# Designing an antibody Fv against an ASCH domain-containing protein

The target is an ASCH domain-containing protein from Candidatus Giovannonibacteria.

Target sequence: MGGGEIELISNNWFNKIAMDHIAIMRKSWGLTDKILSGEKKIESRWYSAKFSPWDKIKKGDMVYFKNSGELVRIKSKVRRVVQFAGLNPKKVKEILYKYGKADGIENNKLSKFYARFKNKKYCILIFFRKSCRDKAV

Starting Fv, with each chain numbered sequentially: VH: QVQLVESGGGVVQPGRSLRLSCASSGFDFDFYDMHWVRQPPGKGLEWVAFISNNGSEKYYSDSVKGRFTISRDNSKNTVYLQMNSLRAEDTALYYCAREGGPYLPDVGLAYWGQGTLVTVSS VL: EIVLTQSPSSLSASVQDRVTITCRASQVINDDLAWFQQKPGKAPKLLIYAADKLESGVPSRFRGSGSGTDFTLTISSLQPEDFATYYCQQDDSYPWTFGGGTKVDIK

Co-folded model of the target and the binder:
Amino acid sequence: MGGGEIELISNNWFNKIAMDHIAIMRKSWGLTDKILSGEKKIESRWYSAKFSPWDKIKKGDMVYFKNSGELVRIKSKVRRVVQFAGLNPKKVKEILYKYGKADGIENNKLSKFYARFKNKKYCILIFFRKSCRDKAV
Amino acid sequence: QVQLVESGGGVVQPGRSLRLSCASSGFDFDFYDMHWVRQPPGKGLEWVAFISNNGSEKYYSDSVKGRFTISRDNSKNTVYLQMNSLRAEDTALYYCAREGGPYLPDVGLAYWGQGTLVTVSS
Amino acid sequence: EIVLTQSPSSLSASVQDRVTITCRASQVINDDLAWFQQKPGKAPKLLIYAADKLESGVPSRFRGSGSGTDFTLTISSLQPEDFATYYCQQDDSYPWTFGGGTKVDIK
């Protein structure tokens, strides 16, 4: 679920290898623990414009998750990326209600996240499968 | 009731072009990545092409790169395969396939059409 | 590209036999392997994804195992409807690739 920015960390090696990304999460949303438990299988990010990692995050990349102000705790391999542009509030609601559970959103909080994202124009859904605790960085 | 229906196959001479279509129904088409997979008569399966849900990303097998173009029209729930400079080895049954469900990262190619036959011969 | 080598290319077996098919990848693909069943004149049917996850509606006699480069499909008690050709397929990286297939025939 997408409360923060994802930053691109390139590996600088020639003949390009998978890119690394850092997903910064809101601690109060409690979603990093759901990634570790396997409850959360999708990370959604919502934007008003085409910001990183739009068109840059791909299958095979690594995403490192951290709560804001904390060390990186979790790494996951990207298995699928789904991107939406030209969103309107109806489409935002469709995406949130379809993917909300897999994104780690409790049913009683879906309307809160809808209100937060209803005017966003871009959404990235990042599907990951093999999440594991990473070394503290 | 996911349905994928391929069309546009036929017999063509080498060097000619052909366009395949895959009409879909029963699911939110613009949520899903789509694939083409082919099977020459009596032979194994060969992956051909990929297109992301919004069309921004495409990949091709080396055997078709530069000759085939995958595209989609989300307003018509249809994916296309434009096949140029056809060769005898492109003779195959061409399947359209959808990647699996929304809650799992990668279920793979769970839904397939019936295929459309392309025969390239003189 | 990643080459998948299936073994054997064909086998004969009787109803209720235990059947084992192997798939070896030319490089590490972790658990990014699927198994398909195909009967003549029909589209492939997904059996196993992510190396060991059973697709919905597939009988529990089918089991996938392995990781890294070496993978196995096991049918614990072969049934008459299981005579088909089986393909492994990697989805670790593009281009995606299939194995050459294993035909399972009635003895």
């Amino acid at each position: 679920m997408g409360g923060g920015e994802i930053e691109l960390i390139s590996n600088n090696w020639f003949n390009k290898i998978a890119m690394d990304h850092i997903a910064i999460m809101r601690k109060s949303w409690g979603l990093t623990d759901k990634i570790l438990s396997g409850e959360k299988k999708i990370e959604s990010r919502w934007y008003s414009a085409k910001f990183s990692p739009w068109d840059k995050i791909k299958k095979g990349d690594m995403v490192y998750f951290k709560n804001s102000g904390e060390l990186v705790r979790i790494k996951s391999k990207v298995r699928r990326v789904v991107q939406f542009a030209g969103l309107n509030p109806k489409k935002v609601k469709e995406i949130l209600y379809k993917y909300g559970k897999a994104d780690g959103i409790e049913n009683n909080k879906l309307s809160k996240f809808y209100a937060r994202f209803k005017n966003k124009k871009y959404c990235i859904l990042i599907f990951f499968r093999k999440s594991c605790r990473d070394k503290a960085v | 009731q996911v349905q994928l229906v391929e069309s546009g196959g036929g017999v063509v001479q080498p060097g000619r072009s052909l366009r395949l279509s895959c009409a879909s129904s029963g699911f939110d088409f613009d949520f899903y990545d789509m694939h083409w997979v082919r099977q020459p008569p009596g032979k194994g399966l060969e992956w051909v092409a990929f297109i992301s849900n919004n069309g921004s990303e495409k990949y091709y097998s080396d055997s078709v790169k530069g000759r085939f173009t995958i595209s989609r029209d989300n307003s018509k729930n249809t994916v296309y395969l434009q096949m140029n400079s056809l060769r005898a080895e492109d003779t195959a049954l061409y399947y359209c396939a959808r990647e699996g469900g929304p809650y799992l990262p990668d279920v793979g190619l769970a839904y397939w059409g019936q295929g459309t036959l392309v025969t390239v011969s003189s | 590209e990643i080459v998948l080598t299936q073994s054997p290319s064909s086998l004969s077996a009787s109803v209720q036999d235990r059947v084992t098919i192997t798939c070896r990848a030319s490089q590490v693909i972790n658990d990014d392997l699927a198994w398909f069943q195909q009967k003549p004149g029909k589209a492939p049917k997904l059996l196993i994804y992510a190396a060991d996850k059973l697709e919905s509606g597939v009988p529990s006699r089918f089991r996938g195992s392995g990781s890294g480069t070496d993978f196995t499909l096991t049918i614990s008690s072969l049934q008459p409807e299981d005579f088909a050709t089986y393909y492994c397929q990697q989805d670790d990286s593009y281009p995606w690739t299939f194995g050459g297939g294993t035909k399972v025939d009635i003895k």

All structures and changes in binding described here come from computation, not measurement.

## Heavy CDR2 and its surroundings

The first variant is heavy Glu57Tyr/Tyr59Met with heavy Leu104Val and light Asn30Ile. Glu57 forms a salt bridge with target Lys58, while the others only graze target lysines. Going by predicted binding, keep or toss?

Either would do: predicted binding is about the same, and the starting design remains the reference, the best so far. Tyr57 rests against target Asp55 and Lys58 and hydrogen-bonds to the nearby backbone, perhaps making up for the lost bridge. The other new residues find no lasting contact.

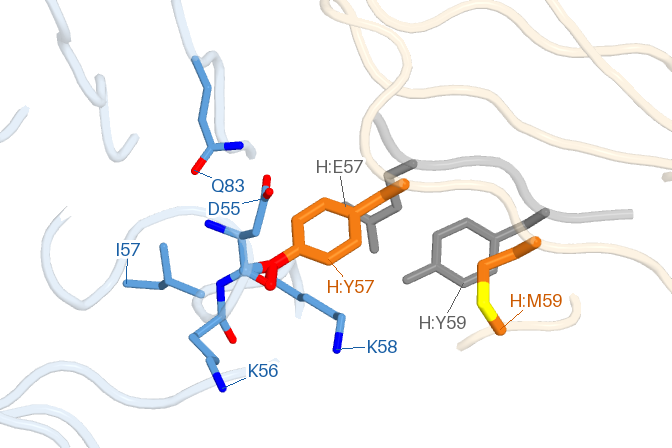
Heavy Glu57Tyr/Tyr59Met near target Asp55 and Lys58, with old side chains in gray, new ones in orange and target residues in blue. Only one of the repeated predictions is pictured each time, with dashes for its possible hydrogen bonds; the description keeps to bonds found in a majority of the models.

Heavy Asn53Ser shortens a residue that lies against target Val82 and hydrogen-bonds to the backbone of Gln83. How does its predicted affinity compare with the reference?

It falls far short, and the model cannot place the binder reliably. Serine is probably too short to reach the strand's backbone while covering Val82.

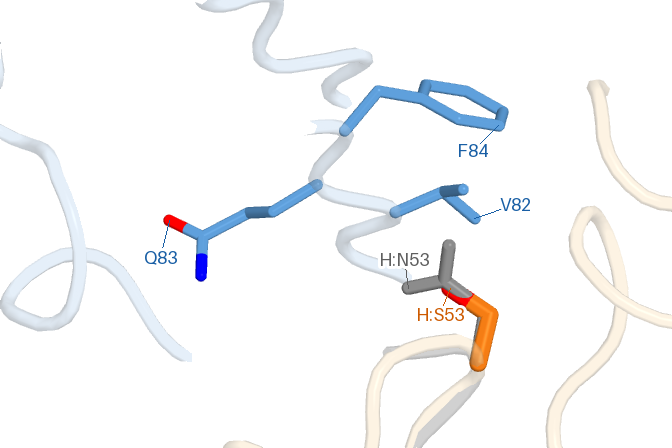
Heavy Asn53Ser laid onto the earlier pose, beside target Val82, Gln83 and Phe84.

## Around the target's arginines

Next comes heavy Tyr103Thr with light Asp32Glu. Tyr103 leans on target Lys98 and hydrogen-bonds to its backbone, and Asp32 pairs with target Arg79 and Arg129. Does this variant show enhanced predicted affinity?

Yes, and it becomes the reference. Thr103 only brushes the target. Glu32 lies along Arg129 and keeps that salt bridge, while light Asp31 loses its own to the same arginine. These contacts do not explain the gain, and neither edit can be credited alone.

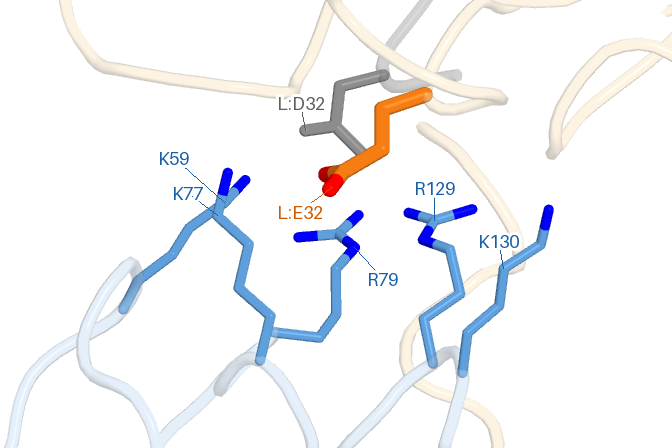
Light Asp32Glu among target Lys59, Arg79 and Arg129.

Consider heavy Phe31Leu/Asp33Glu/Asp106Ile with light Asp91Arg. Phe31 nestles among target Phe84, Lys91, Ile95, Lys98 and Tyr99. Asp33 pairs with target Arg80, Asp106 skims Arg79 and Arg129, and Asp91 bridges to Arg79. Do these edits make the binder less effective in the prediction?

Yes, far less, and no credible pose emerges. Losing the aromatic ring and bringing a positive charge up to Arg79 are both plausible causes.

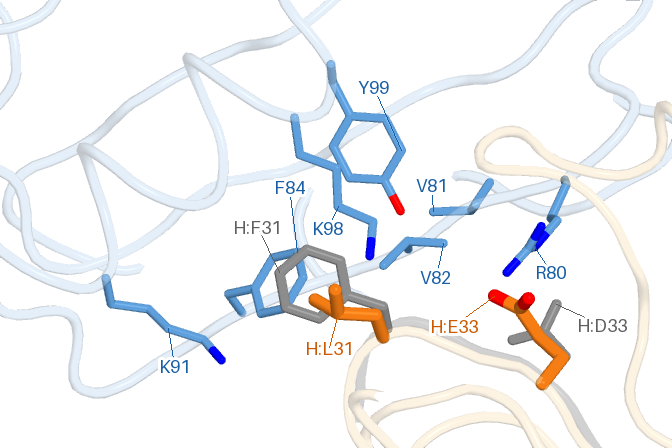
Heavy Phe31Leu/Asp33Glu laid onto the earlier pose, near target Arg80, Phe84 and Tyr99.

Heavy Glu99Asp shortens an acid that pairs with target Arg79. Where does this variant stand in predicted binding?

Behind the reference, so it is dropped. Asp99 pairs with target Arg80 instead. Because the charge is unchanged, the likely difference is reach, with glutamate placing its carboxylate more favorably.

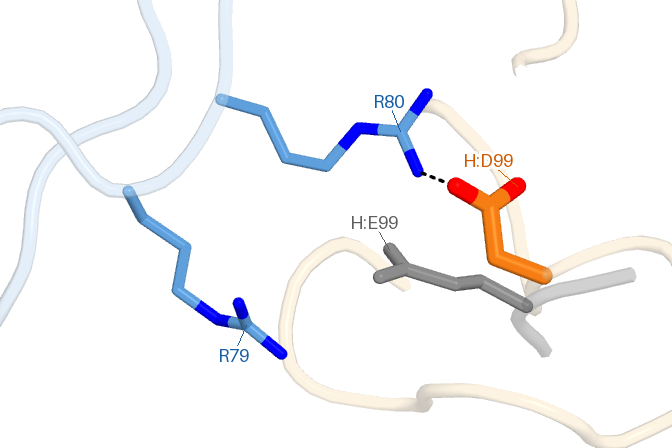
Heavy Glu99Asp beside target Arg79 and Arg80.

Heavy Asp33His replaces an acid that forms a salt bridge with target Arg80. Would one anticipate weaker binding?

No, much stronger binding is predicted, and this variant becomes the reference. His33 sits against target Arg80 and Val82 and hydrogen-bonds to the backbone of Val81. Light Asp31 also regains its bridge to target Arg129. A ring that covers the strand and bonds to its backbone seems to suit this spot better than a charge does. Arg80 still has an acidic partner, since heavy Glu99 now pairs with it.

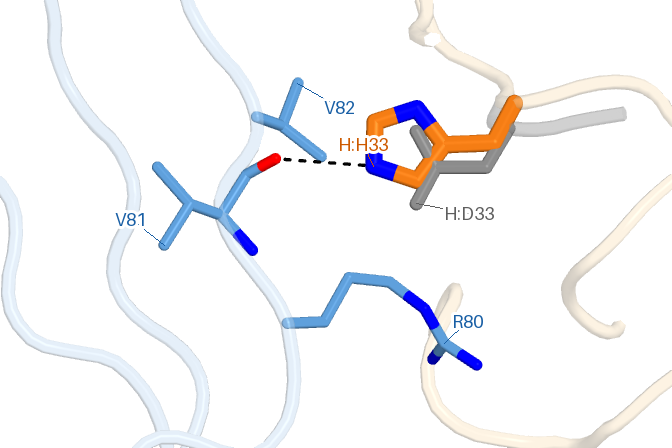
Heavy Asp33His against target Arg80, Val81 and Val82.

## Heavy CDR1 and neighboring loops

In heavy Asp30Phe/Phe31Glu/Ser56Lys/Pro105Asp, the old Asp30 pairs with target Lys91, and Phe31 sits between the target's helix and Phe84. Ser56 grazes target Asp55 and Gln83, while Pro105 touches Phe127 and bonds through its backbone to Arg80. On predicted binding, keep or toss?

Toss, as predicted binding is much worse. Phe30 reaches target Phe84, Glu31 pairs with Lys98 and Asp105 pairs with Lys41, but Lys56 comes close to the like charge of target Lys50. The new salt bridges apparently cannot offset that repulsion and the lost packing, though the individual effects cannot be separated.

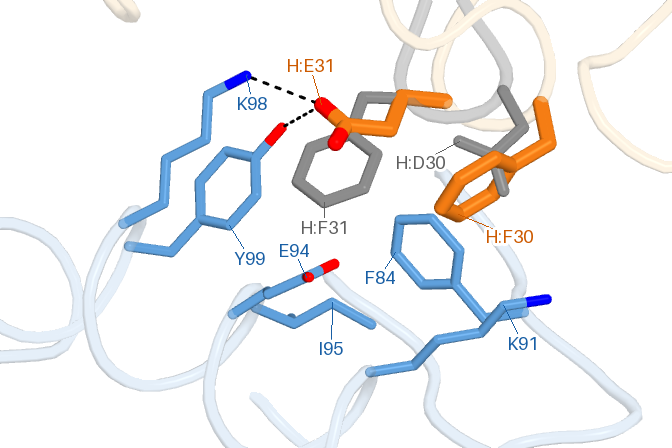
Heavy Asp30Phe/Phe31Glu near target Phe84, Lys91, Lys98 and Tyr99.

Another variant joins heavy Phe31Val/Asn53Gln to light Asp91Trp/Tyr94Asp. Phe31 lies against the target's helix, Asn53 holds the Gln83 backbone, Asp91 pairs with Arg79, and Tyr94 just reaches Lys59. How does the predicted affinity compare?

It is far below the reference, with no dependable pose. Valine offers less surface than phenylalanine, glutamine may overshoot the backbone, and tryptophan cannot form a salt bridge. Any of these could contribute.

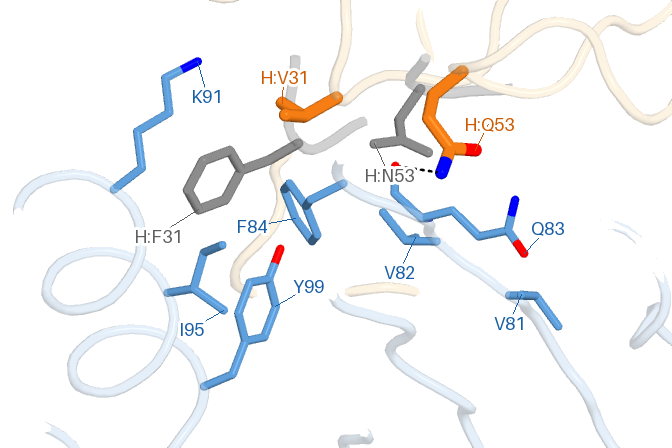
Heavy Phe31Val/Asn53Gln near target Val82, Gln83, Phe84 and Tyr99.

Heavy Phe31Glu on its own replaces the ring that touches target Phe84, Lys91, Ile95, Lys98 and Tyr99. Is predicted affinity enhanced?

No, it is greatly diminished. Glu31 still touches Phe84, pairs with Lys91 and Lys98 and hydrogen-bonds to Tyr99, but no longer meets Ile95. Although lysines line this site, their long carbon chains and the hydrophobic residues beside them seem to call for a nonpolar ring.

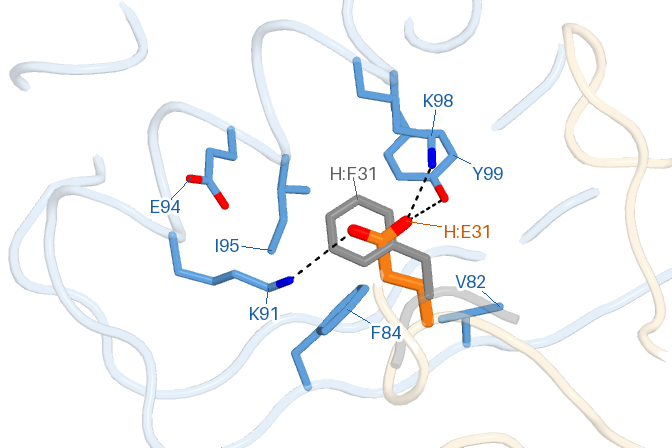
Heavy Phe31Glu among target Phe84, Lys91, Ile95, Lys98 and Tyr99.

Heavy His33Leu/Glu99Leu alters residues that both touch target Arg80. His33 also bonds to the Val81 backbone, and Glu99 supplies a salt bridge. Is the binder predicted to be less effective?

Yes, by a wide margin, and its placement becomes uncertain. Leucine side chains can make neither polar interaction, so nonpolar bulk alone is probably not enough here.

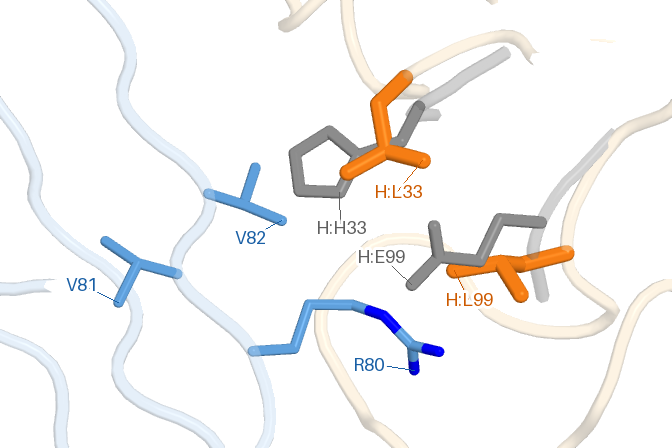
Heavy His33Leu/Glu99Leu laid onto the earlier pose, by target Arg80, Val81 and Val82.

Heavy Tyr59His changes a residue in glancing contact with target Lys58. Where does it stand in predicted binding?

Roughly level with the reference, which is retained. His59 has no persistent contact, like Met59 earlier, suggesting that this position contributes little.

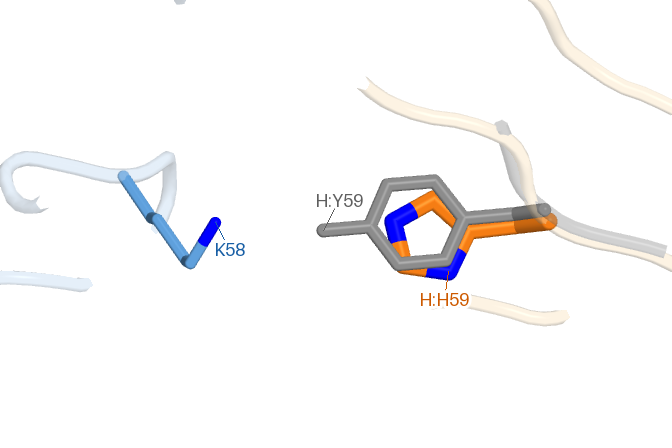
Heavy Tyr59His near target Lys58.

Now take heavy Phe31His/Asn53Ser/Glu99Asp with light Asp31Tyr. Phe31 meets the target's helix, Asn53 bonds to the Gln83 backbone, and Glu99 and Asp31 pair with Arg80 and Arg129, respectively. Would one anticipate weaker binding?

Yes, far weaker binding is predicted, without a trustworthy pose. Asn53Ser and Glu99Asp were each unfavorable alone, so the result says little about the other edits.

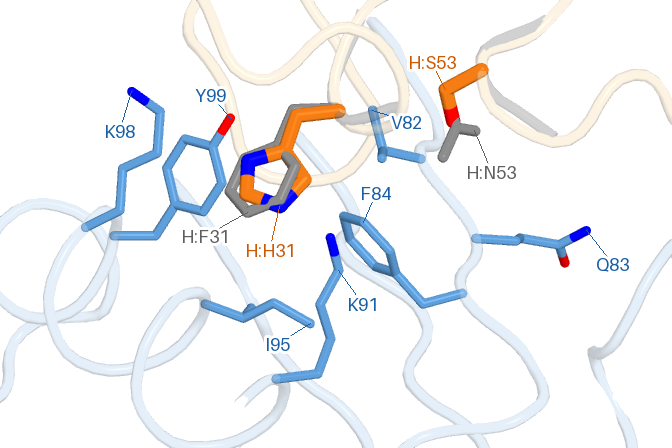
Heavy Phe31His/Asn53Ser laid onto the earlier pose, near target Val82, Gln83 and Phe84.

## Heavy CDR3 and the light chain

Heavy Leu104Ser with light Trp96Tyr replaces residues that have no stable contact with the target. Judging by predicted binding, keep or toss?

Keep: predicted binding improves, giving a new reference. Ser104 still has no steady contact, but light Tyr96 and Tyr94 now rest on target Lys59, and the backbone of heavy Asp106 bonds to target Arg79. The smaller side chains may let the loops settle closer, though neither edit is tested alone.

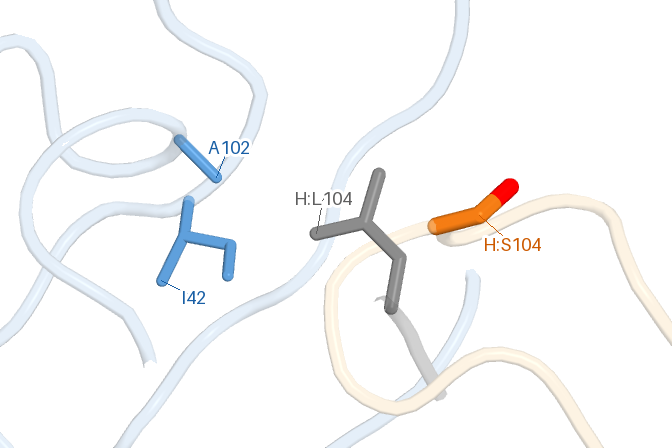
Heavy Leu104Ser with target Ile42 and Ala102.

In heavy Phe31Arg/Gly101Pro, the old Phe31 lies against target Phe84 and the helix, while Gly101 has no regular target contact. How does predicted affinity compare with the reference?

It is much lower, and no convincing pose is found. Arginine would bring positive charge between target Lys91 and Lys98, and proline could distort heavy CDR3. Either might be responsible.

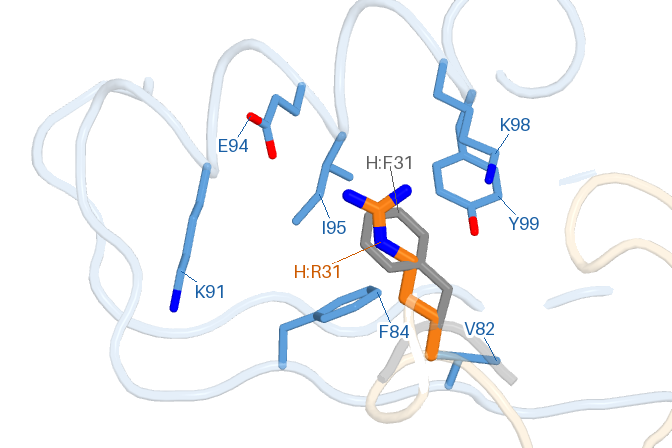
Heavy Phe31Arg near target Phe84, Lys91, Lys98 and Tyr99.

Heavy Asp28Thr/Gly108Ser comes with light Asn30Asp/Asp92Asn. Asp28 pairs with target Lys98, and Gly108 stays off the target. Asp92 pairs with target Lys77, which Asn30 only grazes. Does this variant show enhanced predicted affinity?

Yes, and it takes over as the reference. Light Asp30 inherits the bridge to Lys77, and light Glu32 shifts its packing from target Arg129 to Arg79. Thr28 and Asn92 touch the target only lightly, and Ser108 has no lasting contact. Lys77 may be better approached from light CDR1, but no single edit can claim the gain.

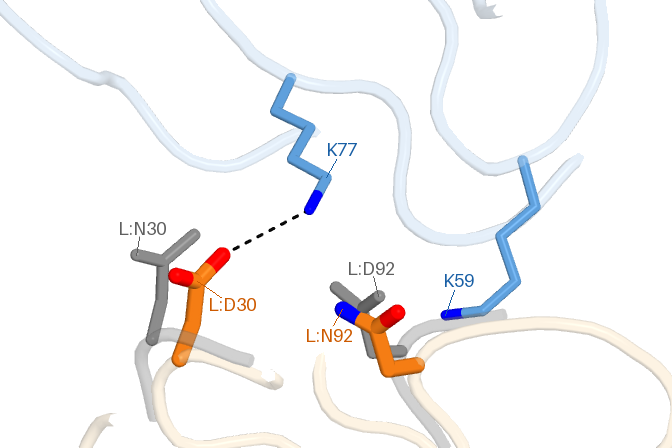
Light Asn30Asp/Asp92Asn near target Lys59 and Lys77.

Heavy Pro105Leu replaces a residue lying against target Lys41, Arg79, Phe127 and Phe128. Does it make the binder less effective in the prediction?

No, it is about equally effective, and the reference keeps its proline. Leu105 retains Phe127 and bonds through its backbone to target Arg80, while heavy Gly100 and Ser104 lose their backbone bonds to that arginine. The loop seems to trade one arrangement for a comparable one.

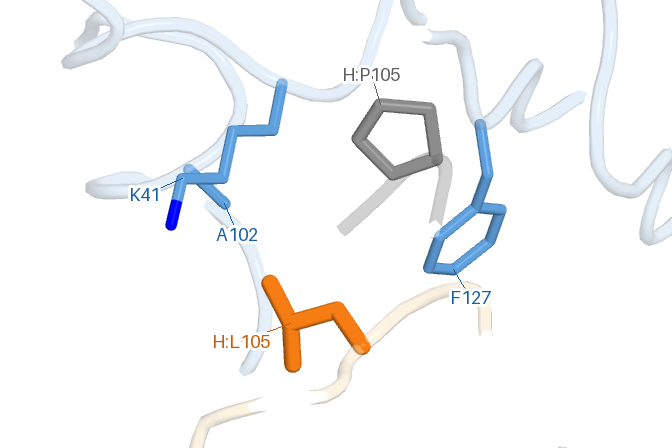
Heavy Pro105Leu, with the old binder laid onto the new pose, near target Lys41, Ala102 and Phe127.

## The interface as a whole

The best design carries heavy Asp28Thr/Asp33His/Tyr103Thr/Leu104Ser/Gly108Ser and light Asn30Asp/Asp32Glu/Asp92Asn/Trp96Tyr. It is predicted to bind far better than the starting design, and its interface is modelled with confidence.

Final sequence: VH: QVQLVESGGGVVQPGRSLRLSCASSGFTFDFYHMHWVRQPPGKGLEWVAFISNNGSEKYYSDSVKGRFTISRDNSKNTVYLQMNSLRAEDTALYYCAREGGPTSPDVSLAYWGQGTLVTVSS VL: EIVLTQSPSSLSASVQDRVTITCRASQVIDDELAWFQQKPGKAPKLLIYAADKLESGVPSRFRGSGSGTDFTLTISSLQPEDFATYYCQQDNSYPYTFGGGTKVDIK

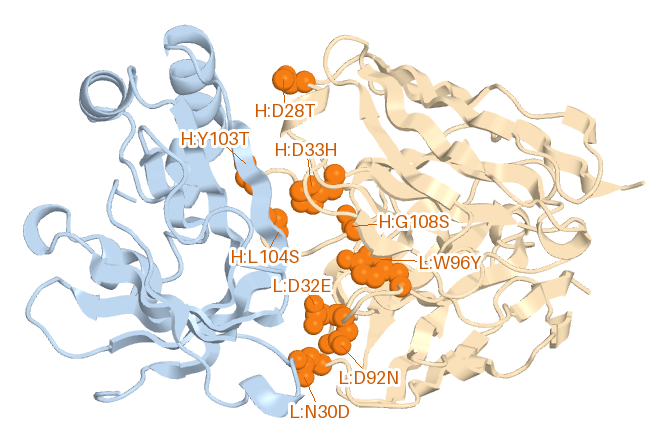
The final complex, with the target in pale blue, the binder in pale orange and the side chains that differ from the start as orange spheres.

The predictions favor phenylalanine at heavy 31, between target Phe84 and the helix bearing Ile95 and Tyr99. Every variant replacing it fares far worse, although only glutamate is tested alone. Along the target strand from Arg80 to Gln83, they favor side chains that both pack and hydrogen-bond to the backbone: histidine at heavy 33 and asparagine at heavy 53.

Acids suit the surrounding basic residues. Heavy Asp30 meets target Lys91, heavy Glu99 and the heavy CDR3 backbone hold Arg80, and light Asp30, Asp31 and Glu32 together engage Lys59, Lys77, Arg79 and Arg129. Heavy 59 appears tolerant, and heavy 105 accepts proline or leucine against target Phe127.

The predictions argue against shortening heavy Asn53 or Glu99 and, less directly, against adding positive charge near the target's lysines and arginines. Above all, they warn against trading close packing for salt bridges: even on this basic surface, a ring outperforms an acid at both heavy 31 and heavy 33.